Student: The target is Mtc1 family protein, a bacterial protein, and the binder is a nanobody.
Target sequence: MAWTWRFEKSDGTETEPALQPEEFPTQGDAESWIGEYWKELLEGGAAQVTLFEDSTKIYGPMSLQADGA
Starting binder sequence: EVQLLESGGGLVQPGGSLRLSCAASGRTSILWSMGWFRQAPGKGREFVATIRTRIPGTYYGDSVKGRFTISRDNSKNTAYLQMNSLRAEDTAVYYCAAATRLGINPYDEDEYDYWGQGTQVTVSS

Folding the sequences together gives this model.
């Protein structure tokens, strides 16, 4: 089981992130990585992320730009 | 283990304000969201608001947008709900809830893993 992120611009198109993670062994590890690096990802142009387990979408897109405004 | 303790409920007149607090204790580092649901007599639980604890993000139910503001103080592991312009229909028991996964549907009560005991808010003249 490999947990991976797809990185997206705010319009949903895939983008190359400033930081490219390896595959994660668990969902918790993948999520903790976002908690560590969300600022760098956002500054590098990744506005939203989608989580996969292997080829199955688990959730997303989830915005890193969080504010309702 | 996480424990949630609500406070700040009470009786208030229509148009008034209250501030609810939810203090988290125990293994709080596993939390990704803290929020509020409410339940009026004879009704199901209704989503009120949620704030992410480790990345940005706030979410509000339609009935409270513009009147309620959720915030957090990470140094105290506490979420706050500022309730302004209160109405009789805001009368309910307010429950703090917390989730241990990042990518939840914030409106779905089944996404939340920990719950407080509730605090009563009554809006009446």
């Amino acid at each position: 089981m490999a947990w991976t992120w797809r990185f997206e611009k705010s319009d949903g198109t895939e983008t190359e992130p400033a930081l490219q993670p390896e595959e994660f062994p668990t969902q918790g590890d993948a999520e903790s990585w976002i908690g560590e690096y969300w600022k760098e990802l956002l500054e590098g142009g990744a506005a939203q992320v989608t989580l996969f387990e292997d080829s199955t979408k688990i959730y997303g897109p989830m915005s890193l730009q969080a504010d309702g405004a | 283990e996480v424990q949630l303790l609500e406070s700040g409920g009470g009786l208030v007149q229509p148009g008034g304000s209250l501030r609810l607090s939810c203090a988290a204790s125990g293994r709080t580092s596993i939390l990704w969201s803290m929020g509020w649901f409410r339940q009026a007599p004879g009704k199901g639980r209704e989503f009120v608001a949620t704030i992410r604890t480790r990345i940005p993000g706030t979410y509000y139910g339609d009935s409270v947008k513009g009147r309620f503001t959720i915030s957090r103080d990470n140094s105290k592991n506490t979420a706050y709900l500022q309730m302004n312009s209160l109405r009789a229909e805001d009368t309910a028991v307010y429950y703090c809830a917390a989730a241990t996964r990042l990518g939840i549907n914030p409106y779905d009560e089944d996404e939340y893993d920990y719950w407080g005991q509730g605090t009563q808010v009554t809006v009446s003249s």

Tutor: Everything we discuss, structures and binding outcomes alike, comes from a structure prediction model; none of it has been measured.

Student: Round one, numbering each chain straight through from its first residue. The mutation is Gly103→Val, in the binder's CDR3 loop. That glycine only grazes the target's Glu31, Tyr59 and Met62. Does Gly103→Val do anything to predicted binding at all?

Tutor: Yes, it is predicted to weaken it, and by a lot. The model finds no dependable placement for the variant, so there are no new contacts to read. Perhaps an all-hydrocarbon side chain suits this spot poorly, since it offers nothing polar beside Glu31 and the hydroxyl of Tyr59. The starting design stays the reference.

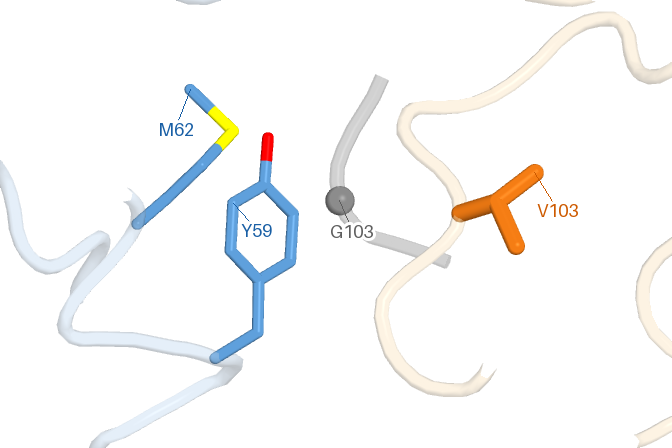
Close-up of Gly103→Val laid onto the earlier design's pose, with the old side chain in gray, the new one in orange and the target's Tyr59 and Met62 in blue. Each close-up shows one of several predicted models, with close polar atoms joined by dashes; the description keeps to bonds found in a majority of the models.

Student: Next, CDR2, with Ile55→Val and Pro56→Arg together. Ile55 lies against the target's Trp38, and Pro56 rests on Trp38 and Ala66. Does the pair make the binder stick better to the target?

Tutor: No, predicted binding gets much worse, and again no trustworthy pose emerges. Valine is shorter than isoleucine and may fill less of the space against Trp38, but with both residues changed at once, neither can be singled out. The reference is unchanged.

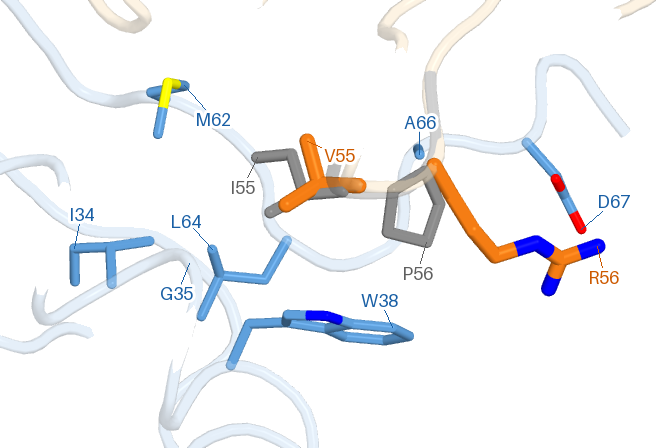
Close-up of Ile55→Val and Pro56→Arg laid onto the earlier design's pose, with the target's Trp38, Met62 and Ala66 among the residues drawn.

Student: Now Ser33→Asn in CDR1. Ser33 has no lasting contact with the target. Gain, loss or neutral with respect to predicted binding?

Tutor: Gain, a plain one. Asn33 doesn't settle against the target either. The one new contact is elsewhere, where the binder's Tyr59 now rests on the target's Gly68. The contacts don't really explain the improvement. The reference now carries Asn33.

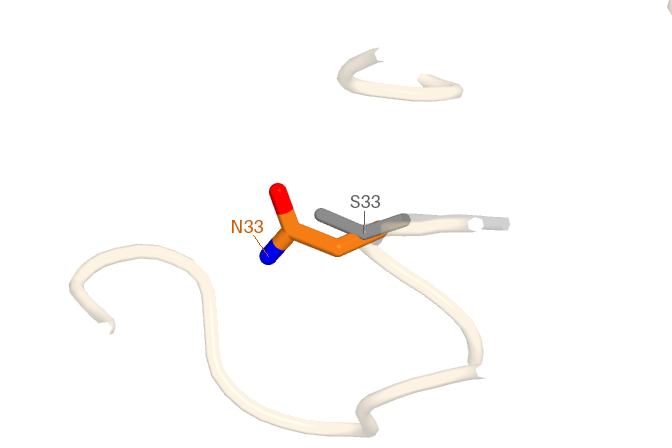
Close-up of Ser33→Asn, with no target residue close enough to be drawn.

Student: Back to CDR3 for Gly103→Gln. In the current reference, the backbone of Gly103 hydrogen-bonds to the target's Tyr59. How is predicted binding affected?

Tutor: It isn't, really; the two designs come out about level. Gln103 lies against Tyr59 in place of that hydrogen bond. Ile55 gains Met62 and Pro56 gains Leu64, while Gly57 loses its backbone pairing with Ala66, the binder's Tyr59 loses Gly68, and Leu102 loses a backbone hydrogen bond to Glu31. Those gains and losses may roughly cancel. Gly103 stays in the reference.

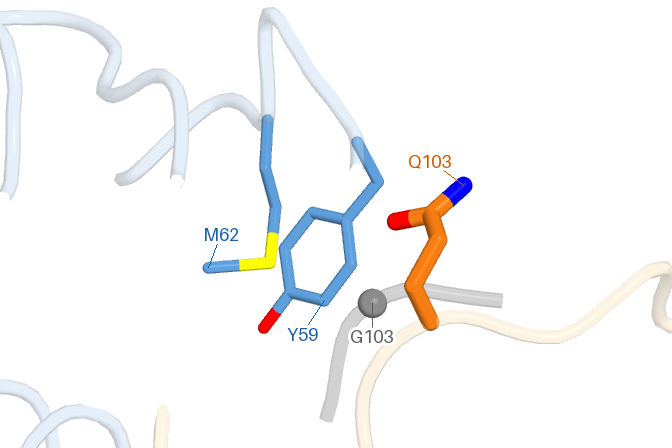
Close-up of Gly103→Gln, with the target's Tyr59 and Met62 drawn.

Student: This round has three mutations: Gly57→Val and Thr58→Phe in CDR2, and Arg101→Asn in CDR3. Gly57 and Thr58 both pair backbone to backbone with the target's Ala66, and Arg101 lightly touches Gln27 and Glu31. Is this predicted to be a better or a worse binder?

Tutor: A much worse one, with no pose the model can stand behind. Bulkier side chains may be hard to fit where the backbones run so close, though the loss can't be pinned on any one of the three. The reference holds.

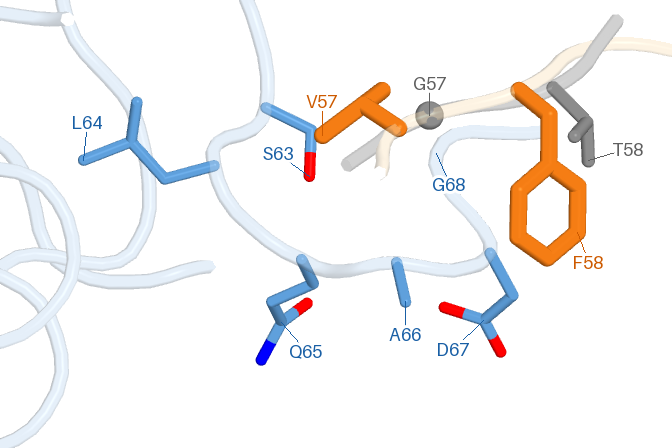
Close-up of Gly57→Val and Thr58→Phe, with the target's Gln65, Ala66 and Gly68 among the residues drawn.

Student: Another triple: Ile55→Thr, Tyr59→Phe and Gly103→Leu. In the reference, Ile55 lies on the target's Trp38, the binder's Tyr59 on Gly68, and the backbone of Gly103 hydrogen-bonds to the target's Tyr59. Does the set do anything to predicted binding?

Tutor: Yes, it weakens it severely in the prediction, and the binding pose is lost. Threonine is smaller and more polar than isoleucine, so it may be a poorer partner for Trp38. That is only one candidate, because all three changed together. The reference stays put.

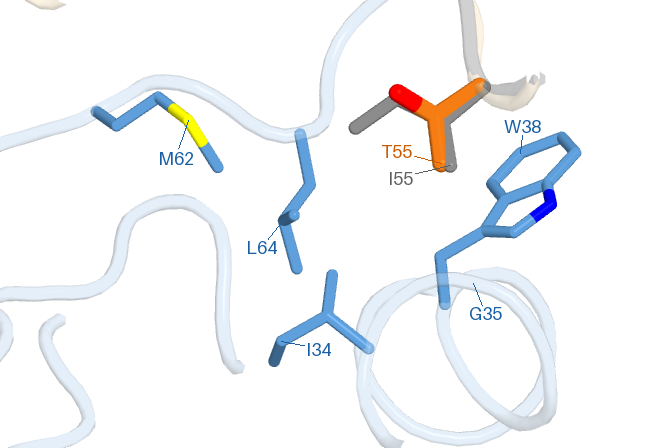
Close-up of Ile55→Thr laid onto the earlier design's pose, with the target's Ile34, Trp38 and Met62 among the residues drawn.

Student: Then Asn33→Ser, Arg52→Tyr and Pro106→Glu. The first puts the original serine back in CDR1. Arg52, in CDR2, touches the target's Met62, and its side chain hydrogen-bonds to the backbone of Ser63. Asn33 and Pro106 have no steady contact. Does this make the binder stick better?

Tutor: No, binding is predicted to get worse, though less drastically than in the previous round. The model gives no reliable pose. Tyrosine lacks arginine's positive charge and length, so the link to Ser63 may be hard to replace. Still, the return to Ser33 or the new Glu106 could share the blame. Asn33, Arg52 and Pro106 remain.

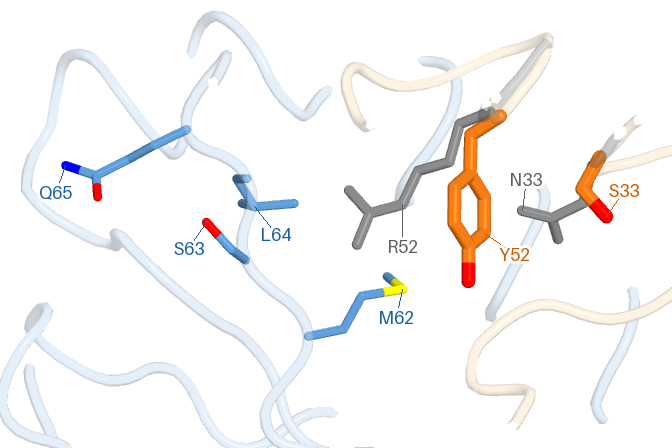
Close-up of Arg52→Tyr and Asn33→Ser, with the target's Met62, Ser63, Leu64 and Gln65 drawn.

Student: Gly103→Tyr, on its own. The glycine still makes its backbone hydrogen bond to the target's Tyr59. Gain, loss or neutral in the prediction?

Tutor: Gain, a plain one. Tyr103 lies against the target's Tyr59 and Met62, and Ile55 picks up Met62 too. Some contacts go: Gly57's backbone pairing with Ala66, and Leu102's backbone hydrogen bond to Glu31 along with its touch on Ile34. A broad aromatic ring beside Tyr59 and Met62 probably more than makes up for them. The reference now carries Asn33 and Tyr103.

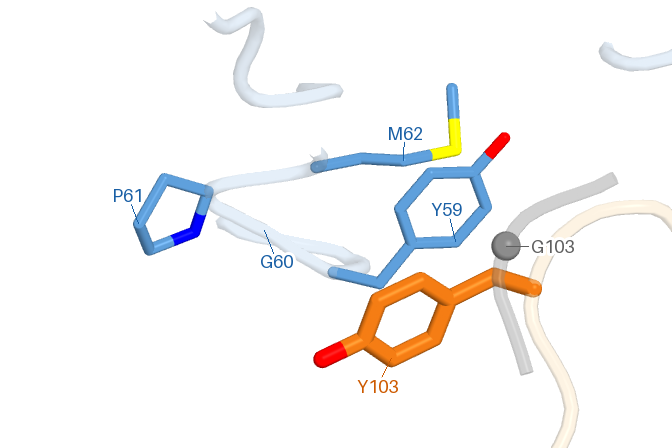
Close-up of Gly103→Tyr, with the target's Tyr59, Gly60, Pro61 and Met62 drawn.

Student: Arg52→Tyr returns, now with Tyr59→Val. Arg52 still touches Met62 and hydrogen-bonds to the backbone of Ser63, and the binder's Tyr59 brushes the target's Ala69. How is predicted binding affected?

Tutor: Negatively, and strongly. Tyr52 only skims Met62 and has no bond to Ser63, while Val59 finds no steady partner. Pro56 gains Gln65, but Tyr103 loses Met62. The missing hydrogen bond from Arg52 is a plausible cause, though Val59 may contribute. Both mutations are dropped.

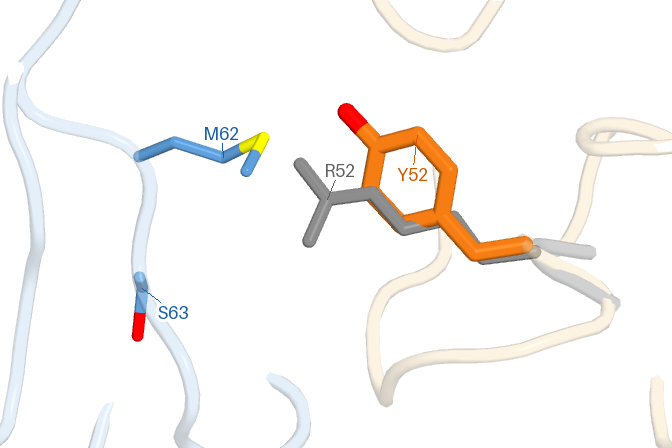
Close-up of Arg52→Tyr, with the target's Met62 and Ser63 drawn.

Student: Three at once: Asn33→Thr, Arg52→Tyr and Tyr103→Gly. Asn33 has no steady contact, Arg52 has its Met62 and Ser63 interactions, and Tyr103 covers the target's Tyr59 and Met62. Better or worse binder, by the prediction?

Tutor: A far worse one, with no convincing pose. Glycine removes the whole aromatic side chain from position 103, which could cost a good deal, but the other two changes are tangled up with it. The reference keeps Asn33, Arg52 and Tyr103.

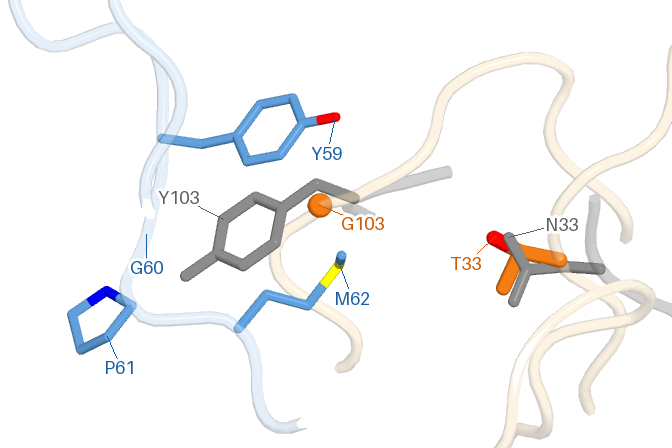
Close-up of Tyr103→Gly and Asn33→Thr, with the target's Tyr59, Gly60, Pro61 and Met62 drawn.

Student: Now Ile55→Leu with Leu102→Met. Ile55 touches the target's Ile34, Trp38 and Met62, and Leu102 touches Glu31 and Met62. Does the pair do anything to predicted binding?

Tutor: Yes, it is predicted to strengthen it, plainly. Leu55 keeps Trp38 and Met62 but gives up Ile34. Met102 keeps its partners and adds Trp5, while Arg52 no longer rests on Met62. Methionine's long, flexible side chain may be what reaches Trp5, yet the pair's gain can't be divided between them. The reference now carries Asn33, Leu55, Met102 and Tyr103.

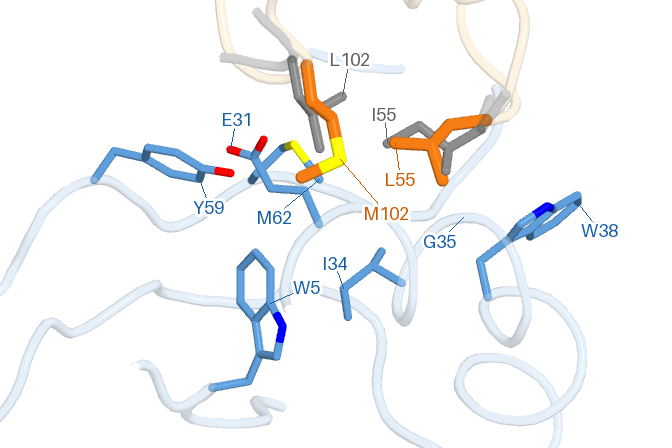
Close-up of Ile55→Leu and Leu102→Met, with the target's Trp5, Glu31, Trp38 and Met62 among the residues drawn.

Student: Gly57→Asp, alone in CDR2. Gly57 now just brushes the target's Gln65 and Ala66. Does aspartate make the binder stick better?

Tutor: No, it makes predicted binding far worse, and the model can't place the variant with confidence. Glycine has no side chain here, so a charged one may be crowded or poorly matched beside Ala66. Since nothing else changed, the loss belongs to this mutation. Gly57 stays.

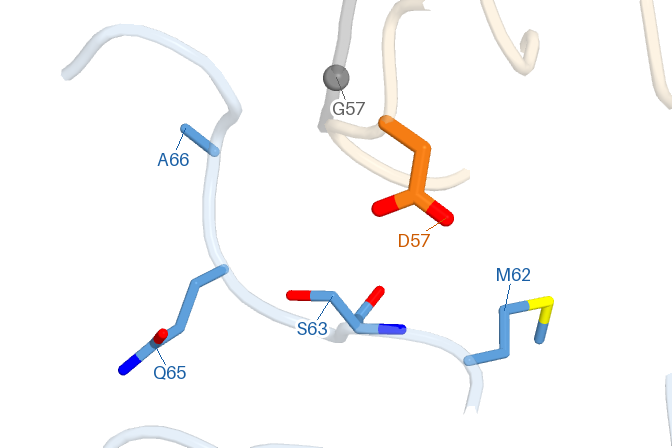
Close-up of Gly57→Asp, with the target's Met62, Ser63, Gln65 and Ala66 drawn.

Student: One position along, Thr58→Ser. Thr58 has no steady contact in this reference. Gain, loss or neutral?

Tutor: Neutral, as predicted. Ser58 brushes Ala66 and Gly68, but lightly. Swapping one small hydroxyl-bearing side chain for another probably changes little. Thr58 stays in the reference.

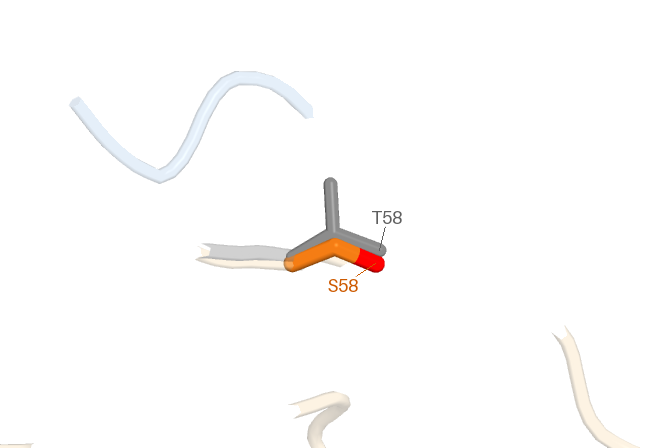
Close-up of Thr58→Ser, with no target residue close enough to be drawn.

Student: Tyr103→Leu, by itself. Tyr103 lies on the target's Tyr59 and Met62. How is predicted binding affected?

Tutor: Negatively, and by a wide margin; no dependable pose remains. Leucine is greasy enough for Met62 but has neither the ring nor the hydroxyl of tyrosine, which may matter next to Tyr59. Tyr103 stays.

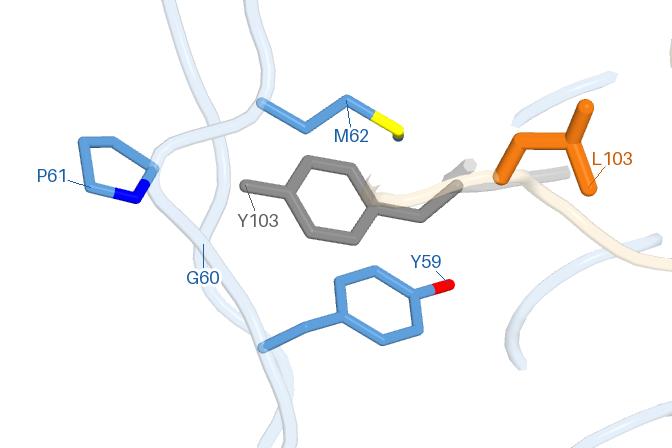
Close-up of Tyr103→Leu, with the target's Tyr59, Gly60, Pro61 and Met62 drawn.

Student: Three in CDR3: Met102→Leu, Tyr103→Gly and Pro106→Tyr. Met102 touches Trp5, Glu31 and Met62, Tyr103 touches the target's Tyr59 and Met62, and Pro106 has no steady contact. Better or worse, in the prediction?

Tutor: Much worse. Leu102 keeps Glu31 and Met62 but loses Trp5, Gly103 merely grazes Glu31 and Tyr59, and Tyr106 finds no steady partner. Arg52 regains Met62, which evidently isn't enough. The lost side-chain surface at 102 and 103 is a likely reason, without telling us which matters more. All three are dropped.

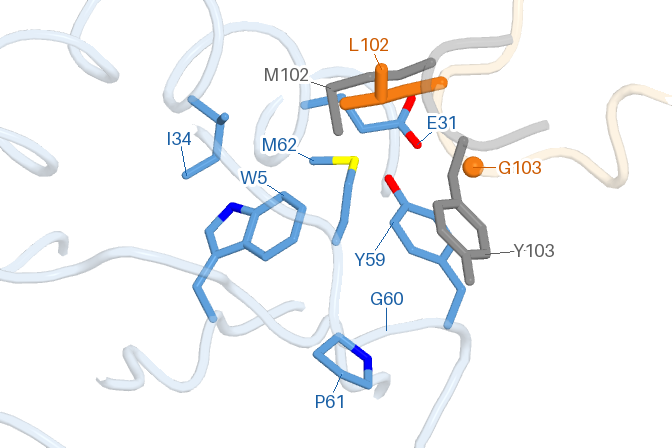
Close-up of Met102→Leu and Tyr103→Gly, with the target's Trp5, Glu31, Tyr59 and Met62 among the residues drawn.

Student: Arg52→Leu, Met102→Tyr and Tyr103→Trp come together. Arg52 hydrogen-bonds to the backbone of Ser63, Met102 touches Trp5, Glu31 and Met62, and Tyr103 covers the target's Tyr59 and Met62. Anything to see in predicted binding?

Tutor: Yes, a severe weakening, with no credible pose. Leucine's side chain cannot hydrogen-bond, so the link to Ser63 has to go. Whether Tyr102 or Trp103 would do harm alone, this round can't say. The reference is unchanged.

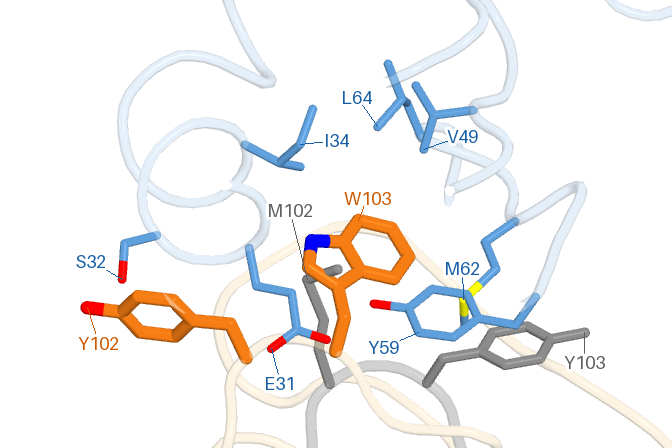
Close-up of Tyr103→Trp and Met102→Tyr, with the target's Glu31, Ile34, Tyr59 and Met62 among the residues drawn.

Student: Pro56→Leu, alone. Pro56 rests on the target's Trp38, Gln65 and Ala66. Does leucine make the binder stick better?

Tutor: No, predicted binding gets worse, plainly but not drastically. Leu56 still touches Trp38 and Ala66 but loses Gln65. That lost contact may contribute, though it's a thin explanation. Pro56 stays.

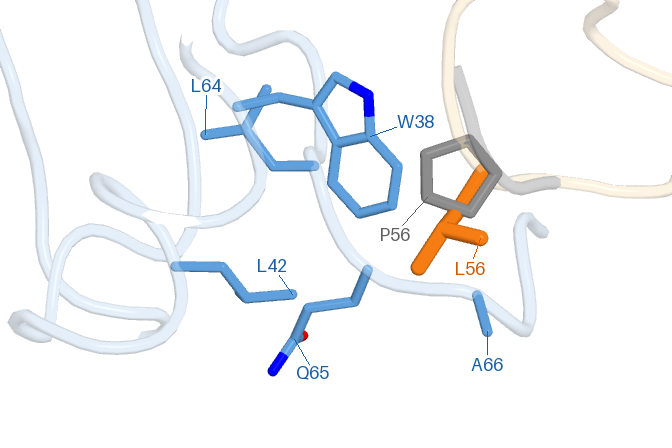
Close-up of Pro56→Leu, with the target's Trp38, Gln65 and Ala66 among the residues drawn.

Student: Thr58→Gly in CDR2, with Ala99→Ser and Asn105→Asp in CDR3. None of the three old residues has a steady contact with the target. Gain, loss or neutral?

Tutor: Gain, a plain one in the prediction. Gly58 brushes Ala66 and Ala69, while Ser99 and Asp105 still have no steady contact. So little changes at the interface that the contacts don't account for the result, and the credit can't be split. All three mutations join the reference.

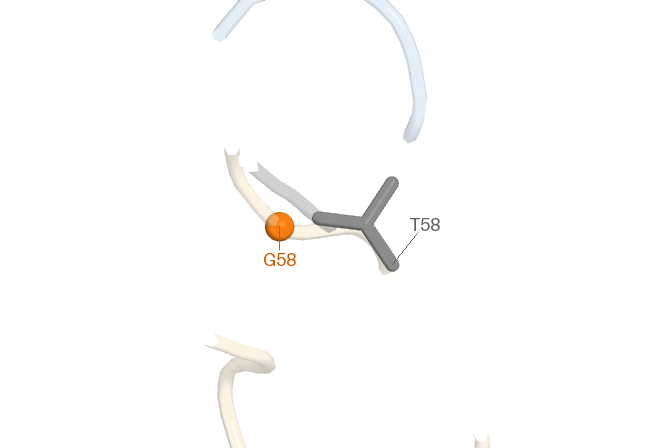
Close-up of Thr58→Gly, with no target residue close enough to be drawn.

Student: So which design is the overall best?

Tutor: This one, with Asn33, Leu55, Gly58, Ser99, Met102, Tyr103 and Asp105. It is predicted to bind far better than the starting design, in a pose the model is confident about.
Final binder sequence: EVQLLESGGGLVQPGGSLRLSCAASGRTSILWNMGWFRQAPGKGREFVATIRTRLPGGYYGDSVKGRFTISRDNSKNTAYLQMNSLRAEDTAVYYCAASTRMYIDPYDEDEYDYWGQGTQVTVSS

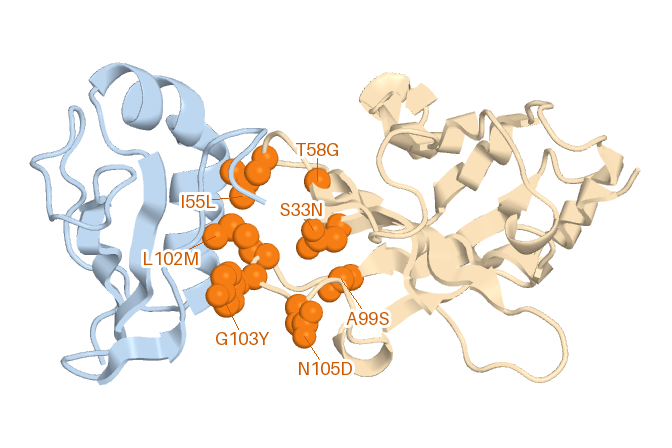
The whole final complex, with the target in pale blue, the binder in pale orange and the side chains that differ from the start as orange spheres.

Student: What does this target want from a binder?

Tutor: The predictions favor an aromatic and greasy surface, anchored by a hydrogen bond. The clearest lesson is at 103, beside the target's Tyr59 and Met62. Tyrosine is favored there, glutamine did no better than glycine, and valine and leucine each did great harm alone. Tryptophan was tried only in a losing group.

At 55, a large aliphatic side chain suits Trp38 and Met62. Leucine arrived in a winning pair, while valine and threonine appeared only in losing groups. At 102, methionine reaches Trp5, Glu31, Tyr59 and Met62, but its gain came with Leu55's.

Student: And the other CDR2 positions?

Tutor: Keep Arg52, a long, charged side chain that hydrogen-bonds to the backbone of Ser63 and Gln65. Every group that replaced it lost, though it was never changed alone. Keep Pro56 against Trp38 and Ala66, since leucine alone was worse. Keep Gly57 bare, since aspartate alone was very costly. At 58, small residues are tolerated, and phenylalanine was seen only in a losing group. The binder's Tyr59 touches Ala69, and its replacements also lost only in company.

Student: Does anything matter away from the contacts?

Tutor: Asn33 helped alone without touching the target, so contacts aren't the whole story. Trp32, which rests on Glu31, Ser32 and Gly35, was never varied; keeping it is sensible but untested. Above all, the predictions advise against a plain aliphatic at 103, a charged side chain at 57, and giving up Arg52 without a replacement for its hydrogen bond.